Substitutions in a nanobody designed against a bacterial PqqD family protein

Target, a bacterial PqqD family protein: MTGTLSLRSTVVAGEGQVSSDIGGEVAILDLKAGTYYGLEGIGARVWELIQQPRRVCEIRDALLEEYEVEPGRCERDLLALFRRMSDEGLVEIRN

Starting nanobody, numbered sequentially along the chain: QVQLVESGGGSVQAGGSLRLSCAASGNTLDIKYFGWFRQAPGKEREGVAALNTDNGRTYYADSVKGRFTVSLDNAKNTVYLQMNSLKPEDTALYYCAAPIGIMLGRWDSEKGYDYWGQGTQVTVSA

Modelled complex:
């Protein structure tokens, strides 16, 4: 587990999974663990954005432009999601 | 700091109906996803239904499709499970669950849910 995740961190989808985006729903298969994950709505959009390295603040800004969400809540939910994804080995976090 | 409390369980004859409620309290503005699970005696807990409150999408186990309906009352912060055409095999302890934020996982996998209620018993007699 990385020690620090912040708005300045860069996040990118890790290697070793396959994903499919169907109508705004994303299914992720972790090939090493054989585990499925699902994302939809804002979560699916986040997964799309991190197929290339992006700073968390850039992702937040994109979501605020595309969705009607409270900025502080968006930041908190986004950081929590990336923490969980990192714990599951789905993303790389670069500080 | 979310608490989930199920209610509405009870005993009913096969073919009958029950409506379960899951009242959420605490910082409920963060909850965008609810799941219903059940555990019959001697069996593993299984996913029954789920609702994504951001987009209104619902999910159902094959065994309950067409008989169960999940819905939300935003004003009361309460999720419902309407159970129609009940069968003896629907007998179980029913749980409501929610993730802390954005759901990451399958709708029917316990791993994606952080908050859990204590459960409400449903018993369906032949």
């Amino acid at each position: 587990m990385t020690g620090t995740l912040s708005l300045r961190s860069t996040v990118v989808a890790g290697e070793g999974q396959v994903s499919s985006d169907i109508g705004g729903e994303v299914a992720i298969l972790d090939l090493k663990a054989g585990t499925y994950y699902g994302l939809e709505g804002i979560g699916a959009r986040v997964w799309e954005l991190i197929q290339q390295p992006r700073r968390v603040c850039e992702i937040r800004d994109a979501l605020l432009e595309e969705y009607e969400v409270e900025p502080g809540r968006c930041e908190r939910d986004l950081l929590a999601l990336f923490r969980r994804m990192s714990d599951e080995g789905l993303v790389e976090i670069r500080n | 700091q979310v608490q989930l409390v199920e209610s509405g369980g009870g005993s009913v004859q096969a073919g009958g109906s029950l409506r379960l409620s899951c009242a959420a309290s605490g910082n409920t503005l963060d909850i965008k996803y609810f799941g219903w699970f059940r555990q019959a005696p001697g069996k593993e807990r299984e996913g029954v239904a789920a609702l994504n409150t951001d987009n209104g999408r619902t999910y159902y186990a094959d065994s309950v499709k067409g008989r169960f309906t999940v819905s939300l009352d935003n004003a009361k912060n309460t999720v419902y499970l309407q159970m129609n055409s009940l069968k003896p095999e629907d007998t179980a302890l029913y749980y409501c669950a929610a993730p802390i934020g954005i759901m990451l996982g399958r709708w029917d996998s316990e791993k994606g849910y952080d908050y859990w209620g204590q459960g409400t018993q449903v018993t369906v007699s032949a």

All structures here are computed models, and the binding outcomes are predictions drawn from them, not measurements.

The first variant has arginine in place of Lys32 in CDR1 and tyrosine in place of Ile100 in CDR3. The lysine has no steady partner, and the isoleucine only grazes target Arg84. This variant should bind more tightly than the starting design, and it becomes the template. Arg32 forms a salt bridge with target Asp77, despite lying against the like-charged Arg73, and Tyr100 rests on target Ala80. Both larger side chains reach the helical surface, so either could account for the gain.

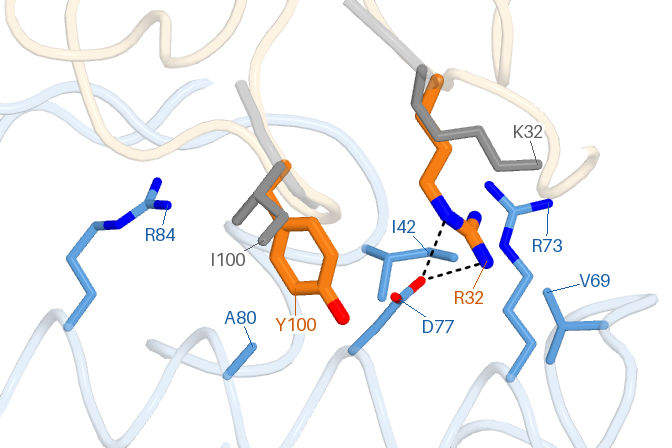
Arginine at 32 and tyrosine at 100 near target Arg73, Asp77, Ala80 and Arg84, with old side chains gray, new ones orange and target residues blue. Dashes in these pictures mark polar contacts in a single prediction; the text goes by what most predictions agree on, which may be fewer bonds.

Next come phenylalanine in place of Tyr100, which covers target Ala80, and threonine in place of Ile102, which lies against target Asp77 and Leu81. With both substitutions, binding is likely to be far poorer, and no reliable complex emerges. The cause could be the missing tyrosine hydroxyl, the smaller and more polar residue beside Leu81, or both.

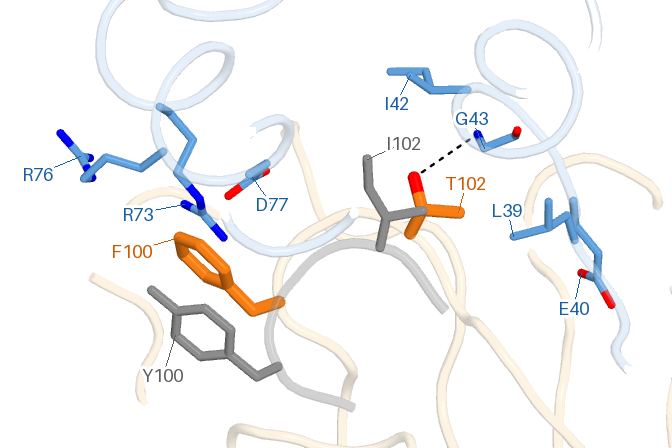
Phenylalanine at 100 and threonine at 102, with target Ile42, Arg73, Arg76 and Asp77.

Proline goes in place of Gly112, a CDR3 residue that just brushes target Arg84. In its presence, predicted binding appears essentially unaffected, and the template stays. The proline finds no lasting partner, and binder Tyr33 loses its packing against target Glu40. This peripheral position seems to accept a stiffer backbone without profiting from it.

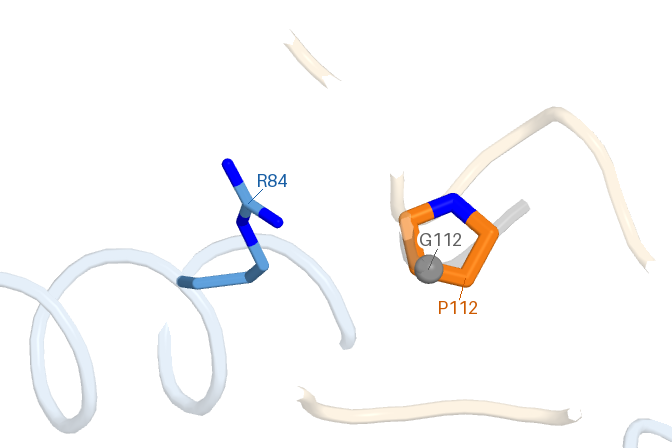
Proline at 112, with target Arg84.

Glutamate in place of Tyr33 is paired with asparagine in place of Met103. The tyrosine lies against target Glu40 and hydrogen-bonds to it, while the methionine skims target Gly38 and Leu39. This variant should bind much less tightly than the template, and its placement is uncertain. A carboxylate facing Glu40 would plausibly be repelled, although the asparagine may contribute too.

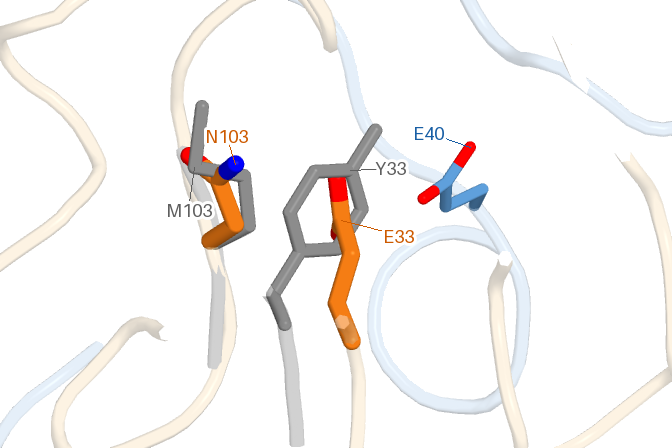
Glutamate at 33 and asparagine at 103, with target Glu40.

Lysine is tried alone in place of Ile102, the CDR3 residue against target Asp77 and Leu81. If this substitution is made, binding is likely to be far poorer, and the model cannot settle on a complex. The nearby aspartate might seem to invite a positive charge, but the site probably needs nonpolar bulk against Leu81.

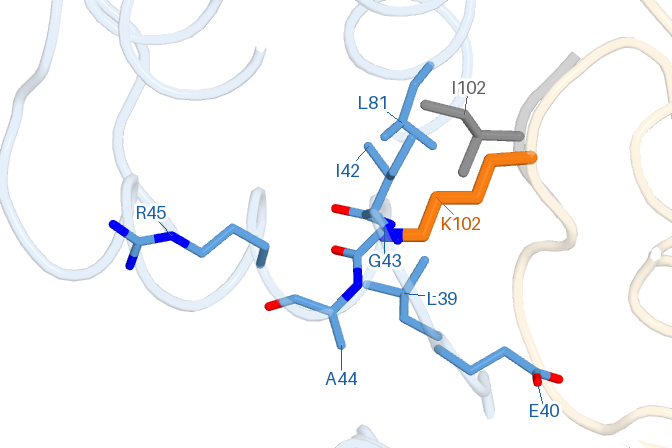
Lysine at 102, laid onto the template's pose, with target Leu39, Glu40, Ile42 and Leu81.

Histidine in place of Ile102 comes with glutamine in place of Asp114, altering the contact with target Asp77 and Leu81 and the salt bridge to target Arg84. Predicted binding appears greatly diminished, with no trustworthy pose. A polar ring may suit the Leu81 surface badly, and a neutral amide cannot keep the ion pair; the two effects are not separable.

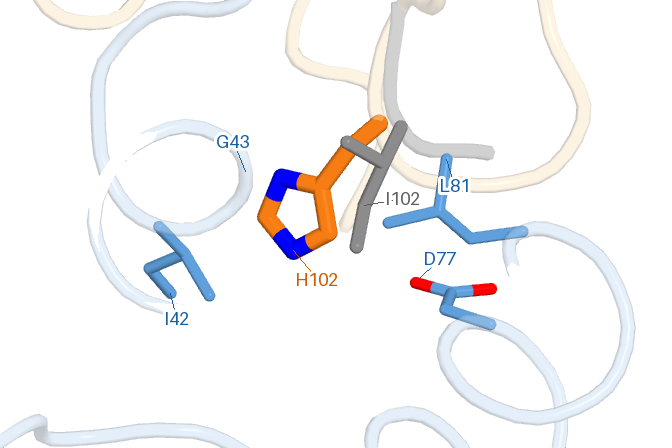
Histidine at 102, with target Ile42, Gly43, Asp77 and Leu81.

Arginine in place of Ile102, with no other change, offers a guanidinium group to the same Asp77 and Leu81 patch of the target. The variant should bind far less tightly than the template, and again no dependable complex forms. Every polar or charged replacement here fits one inference, that the site wants a hydrophobic side chain. The isoleucine stays.

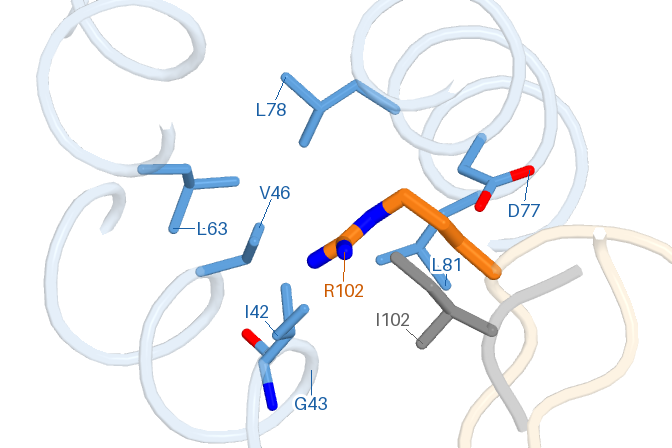
Arginine at 102, laid onto the template's pose, with target Ile42, Asp77, Leu78 and Leu81.

In CDR2, histidine goes in place of Tyr59, which in the template hydrogen-bonds to target Glu25 and Glu40 and also leans on the latter. With this substitution, binding is likely to be better, and the variant becomes the template. His59 keeps only the hydrogen bond to Glu40, and binder Leu104 loses touch with target Leu90. The contacts do not explain the gain, though a compact donor may suit these acidic strands.

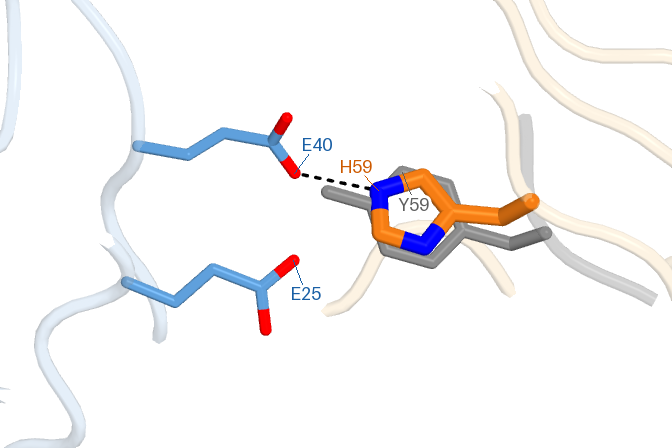
Histidine at 59, with target Glu25 and Glu40.

Tyrosine is then put in place of both Arg32 and His59. The arginine pairs with target Asp77 and touches Ile42 near Arg73, and the histidine hydrogen-bonds to target Glu40. In the presence of the two tyrosines, predicted binding appears diminished. Tyr32 lies against Arg73 and Asp77, hydrogen-bonding to the latter, and Tyr59 again engages Glu40. Undoing the histidine could explain the drop, as could trading a salt bridge for a neutral bond.

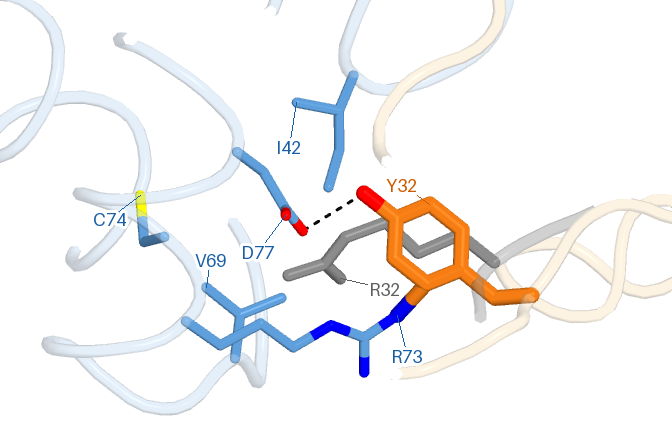
Tyrosine at 32, with target Ile42, Arg73 and Asp77.

Histidine in place of Asn52 is combined with isoleucine in place of Leu104. The asparagine hydrogen-bonds to target Glu40, and the CDR3 leucine nestles among target Tyr37, Leu39, Arg84 and Met85, between strand and helix. This variant should bind much less tightly than the template, and it cannot be placed with confidence. Isoleucine branches closer to the backbone and may fit that pocket poorly, or the histidine may crowd Glu40.

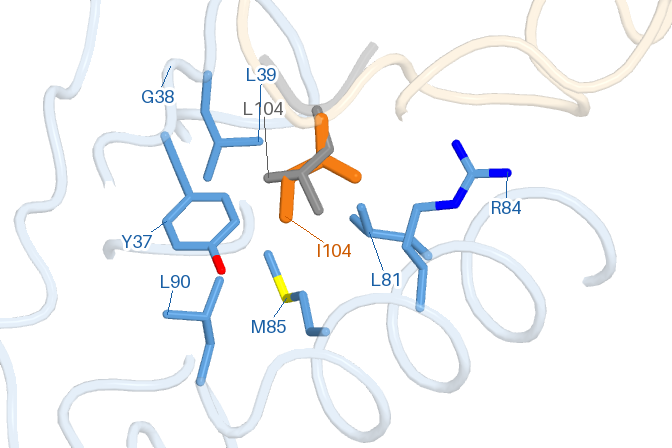
Isoleucine at 104, with target Tyr37, Leu39, Arg84 and Met85.

Phenylalanine goes in place of both Asp30, which rests against target Arg73, and Leu104, which occupies the pocket by target Tyr37 and Met85. If both substitutions are made, binding is likely to be far poorer, and the pose is unresolved. The pocket may select for shape as well as hydrophobicity, but losing an acid beside the target's arginines could also be costly.

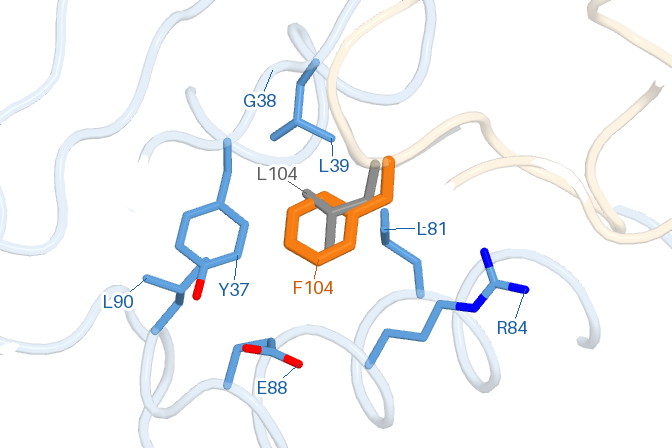
Phenylalanine at 104, with target Tyr37, Leu39, Arg84 and Leu90.

Threonine in place of Asn52 accompanies valine in place of Gly105. The asparagine bonds to target Glu40, while the glycine makes a backbone-to-backbone hydrogen bond with Gly38 in a target strand. Predicted binding appears sharply diminished, with no convincing complex. Such close backbone pairing may leave no room for valine, although the threonine cannot be ruled out.

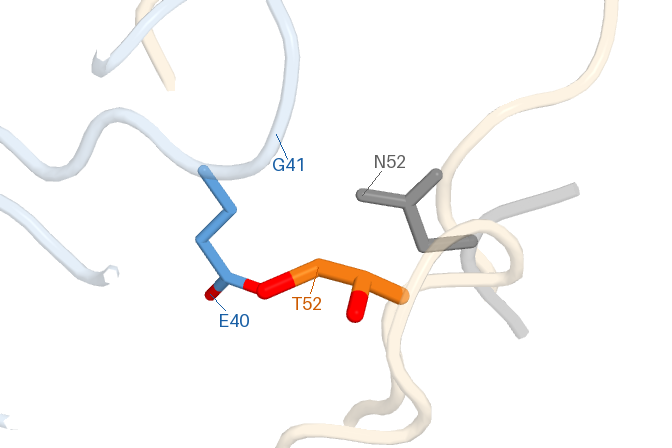
Threonine at 52, with target Glu40 and Gly41.

Within CDR3, lysine goes in place of Arg106, which lies on target Tyr36, and leucine in place of Gly112, at the fringe of target Arg84. This variant should bind less tightly than the template. Lys106 still meets Tyr36, and Leu112 has no steady partner. Binder Tyr100 leaves Ala80 and binder Asp114 loses its salt bridge to Arg84, suggesting a loop shift that new contacts from binder Arg57 and Ile102 do not offset.

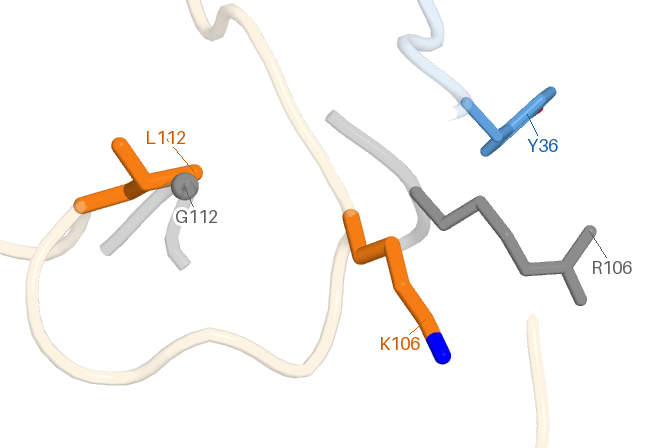
Lysine at 106 and leucine at 112, with target Tyr36.

Glutamate in place of Asp54, a CDR2 residue against target Ile42, is paired with phenylalanine in place of Arg106, which touches only target Tyr36. With these substitutions, binding is likely to be better, and both enter the template. Glu54 merely grazes target Ile42 and Val69, whereas Phe106 spreads over target Ala27, Tyr36, Tyr37 and Gly38, and binder Leu104 regains Leu90. An aromatic ring on this largely nonpolar strand surface is the likelier explanation, though it is not tested alone.

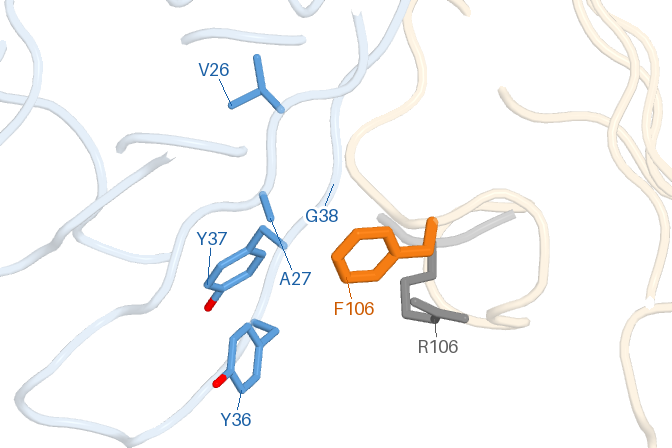
Phenylalanine at 106, with target Ala27, Tyr36, Tyr37 and Gly38.

Tyrosine in place of Arg32, now lying against target Arg73, comes with arginine in place of Phe106, which covers the patch around target Tyr36. In their presence, predicted binding appears diminished. Tyr32 hydrogen-bonds to both Arg73 and Asp77, and binder Lys111 pairs with target Glu88, but Arg106 reaches only Tyr36. The lost aromatic coverage probably matters, although tyrosine at 32 has now featured in two weaker predictions.

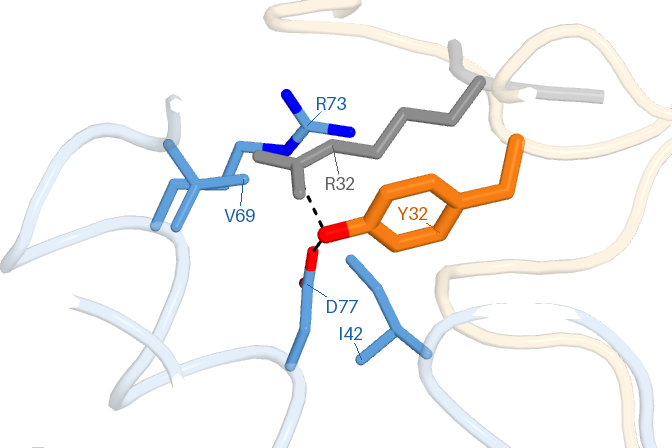
Tyrosine at 32, with target Ile42, Arg73 and Asp77.

Arginine in place of Phe106, on the target's Tyr36 patch, is now combined with threonine in place of Tyr100, which sits on target Ala80. This variant should bind far less tightly than the template. Arg106 again touches only Tyr36, and Thr100 has no steady partner. The drop exceeds that of the previous variant, which shares Arg106, suggesting that the tyrosine's reach to the helix matters.

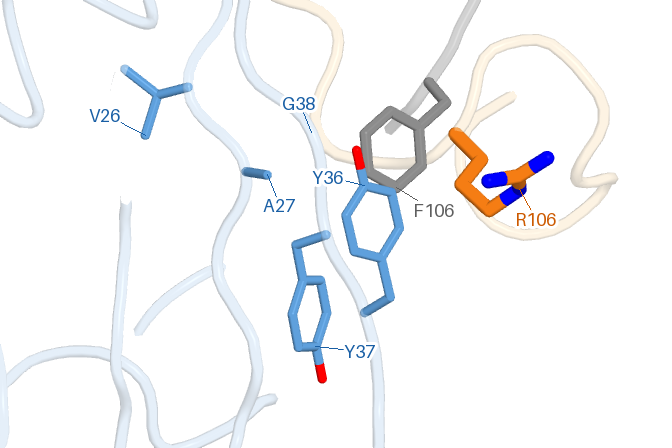
Arginine at 106, with target Ala27, Tyr36, Tyr37 and Gly38.

In CDR1, glutamate goes in place of Asp30, now salt-bridged to target Arg76, and leucine in place of Tyr33, which hydrogen-bonds to target Glu40. If these substitutions are made, binding is likely to be poorer, and the nanobody adopts a different pose. Glu30 loses steady contact, and Leu33 touches Glu40 but cannot donate a side-chain hydrogen bond. Either polar interaction may help hold the template's orientation.

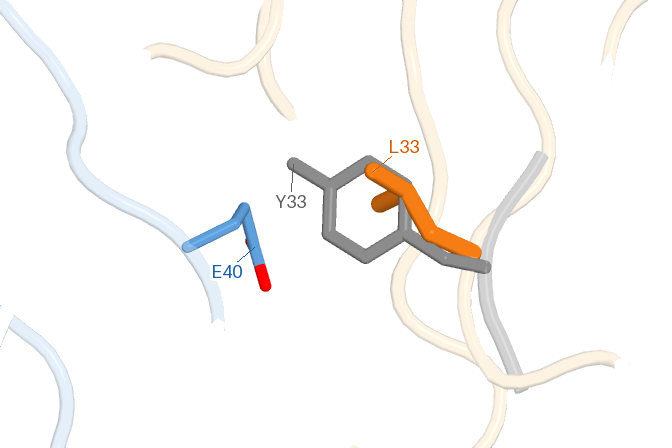
Leucine at 33, with target Glu40 and the template laid onto the new pose.

In CDR2, serine in place of Asn52 is paired with aspartate in place of Asn55. By now Asn52 only skims target Glu40 and Gly41, and Asn55 has no lasting partner. In the presence of this pair, predicted binding appears enhanced, and both are kept. Neither new residue steadily touches the target, but binder Arg57 gains a salt bridge to Glu40, and binder Lys111 one to Glu88. The benefit is probably indirect, perhaps through repositioning of Arg57.

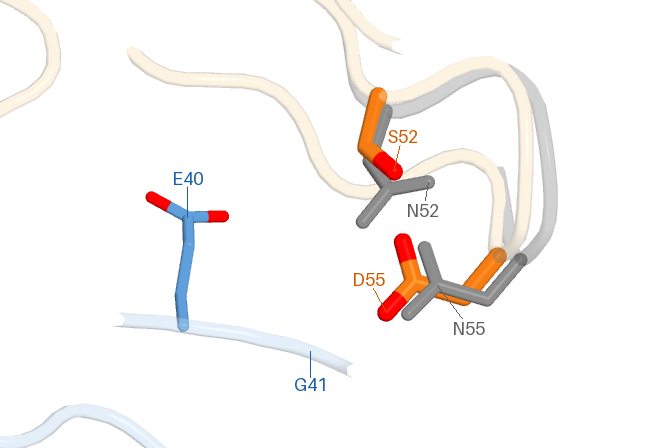
Serine at 52 and aspartate at 55, with target Glu40 and Gly41.

This last variant is the best overall, carrying Arg32, Ser52, Glu54, Asp55, His59, Tyr100 and Phe106. It is predicted to bind far better than the starting design, with a confidently modeled interface.

Its sequence is: QVQLVESGGGSVQAGGSLRLSCAASGNTLDIRYFGWFRQAPGKEREGVAALSTEDGRTHYADSVKGRFTVSLDNAKNTVYLQMNSLKPEDTALYYCAAPYGIMLGFWDSEKGYDYWGQGTQVTVSA

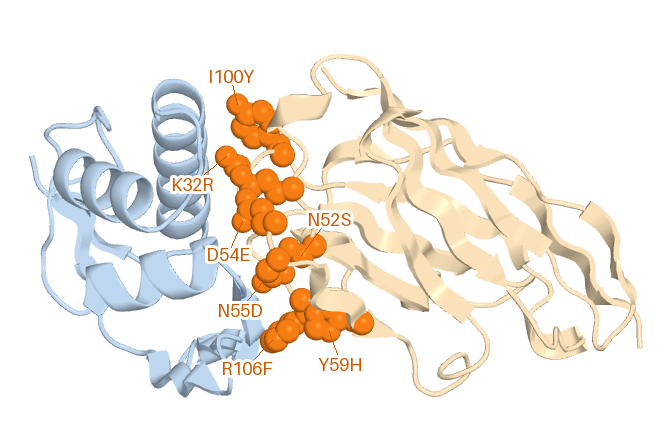
The final complex, with the target pale blue, the nanobody pale orange and the side chains that differ from the start as orange spheres.

For this target, the predictions favor a nonpolar CDR3 core. Binder Ile102 lies against target Ile42, Asp77 and Leu81, and Leu104 fills the pocket of Tyr37, Leu39, Arg84, Met85 and Leu90. Gly105 pairs with the backbone of target Gly38, and aromatic residues flank this core, Tyr100 on target Ala80 and Phe106 on the Tyr36 patch.

Around the core, the models favor complementary polar groups. Target Glu40 takes hydrogen bonds from binder Tyr33 and His59 and a salt bridge from Arg57, which also reaches Glu25. Along the helical face, binder Asp30, Arg32, Lys111 and Asp114 pair with target Arg76, Asp77, Glu88 and Arg84, respectively. A small serine is accommodated at binder position 52.

The clearest thing to avoid is a positive charge at binder position 102. On the weaker evidence of paired substitutions, the predictions also disfavor other polar residues there, a different shape at 104, bulk at 105, a short side chain at 100, a basic residue at 106, and loss of the hydrogen-bond donor at 33.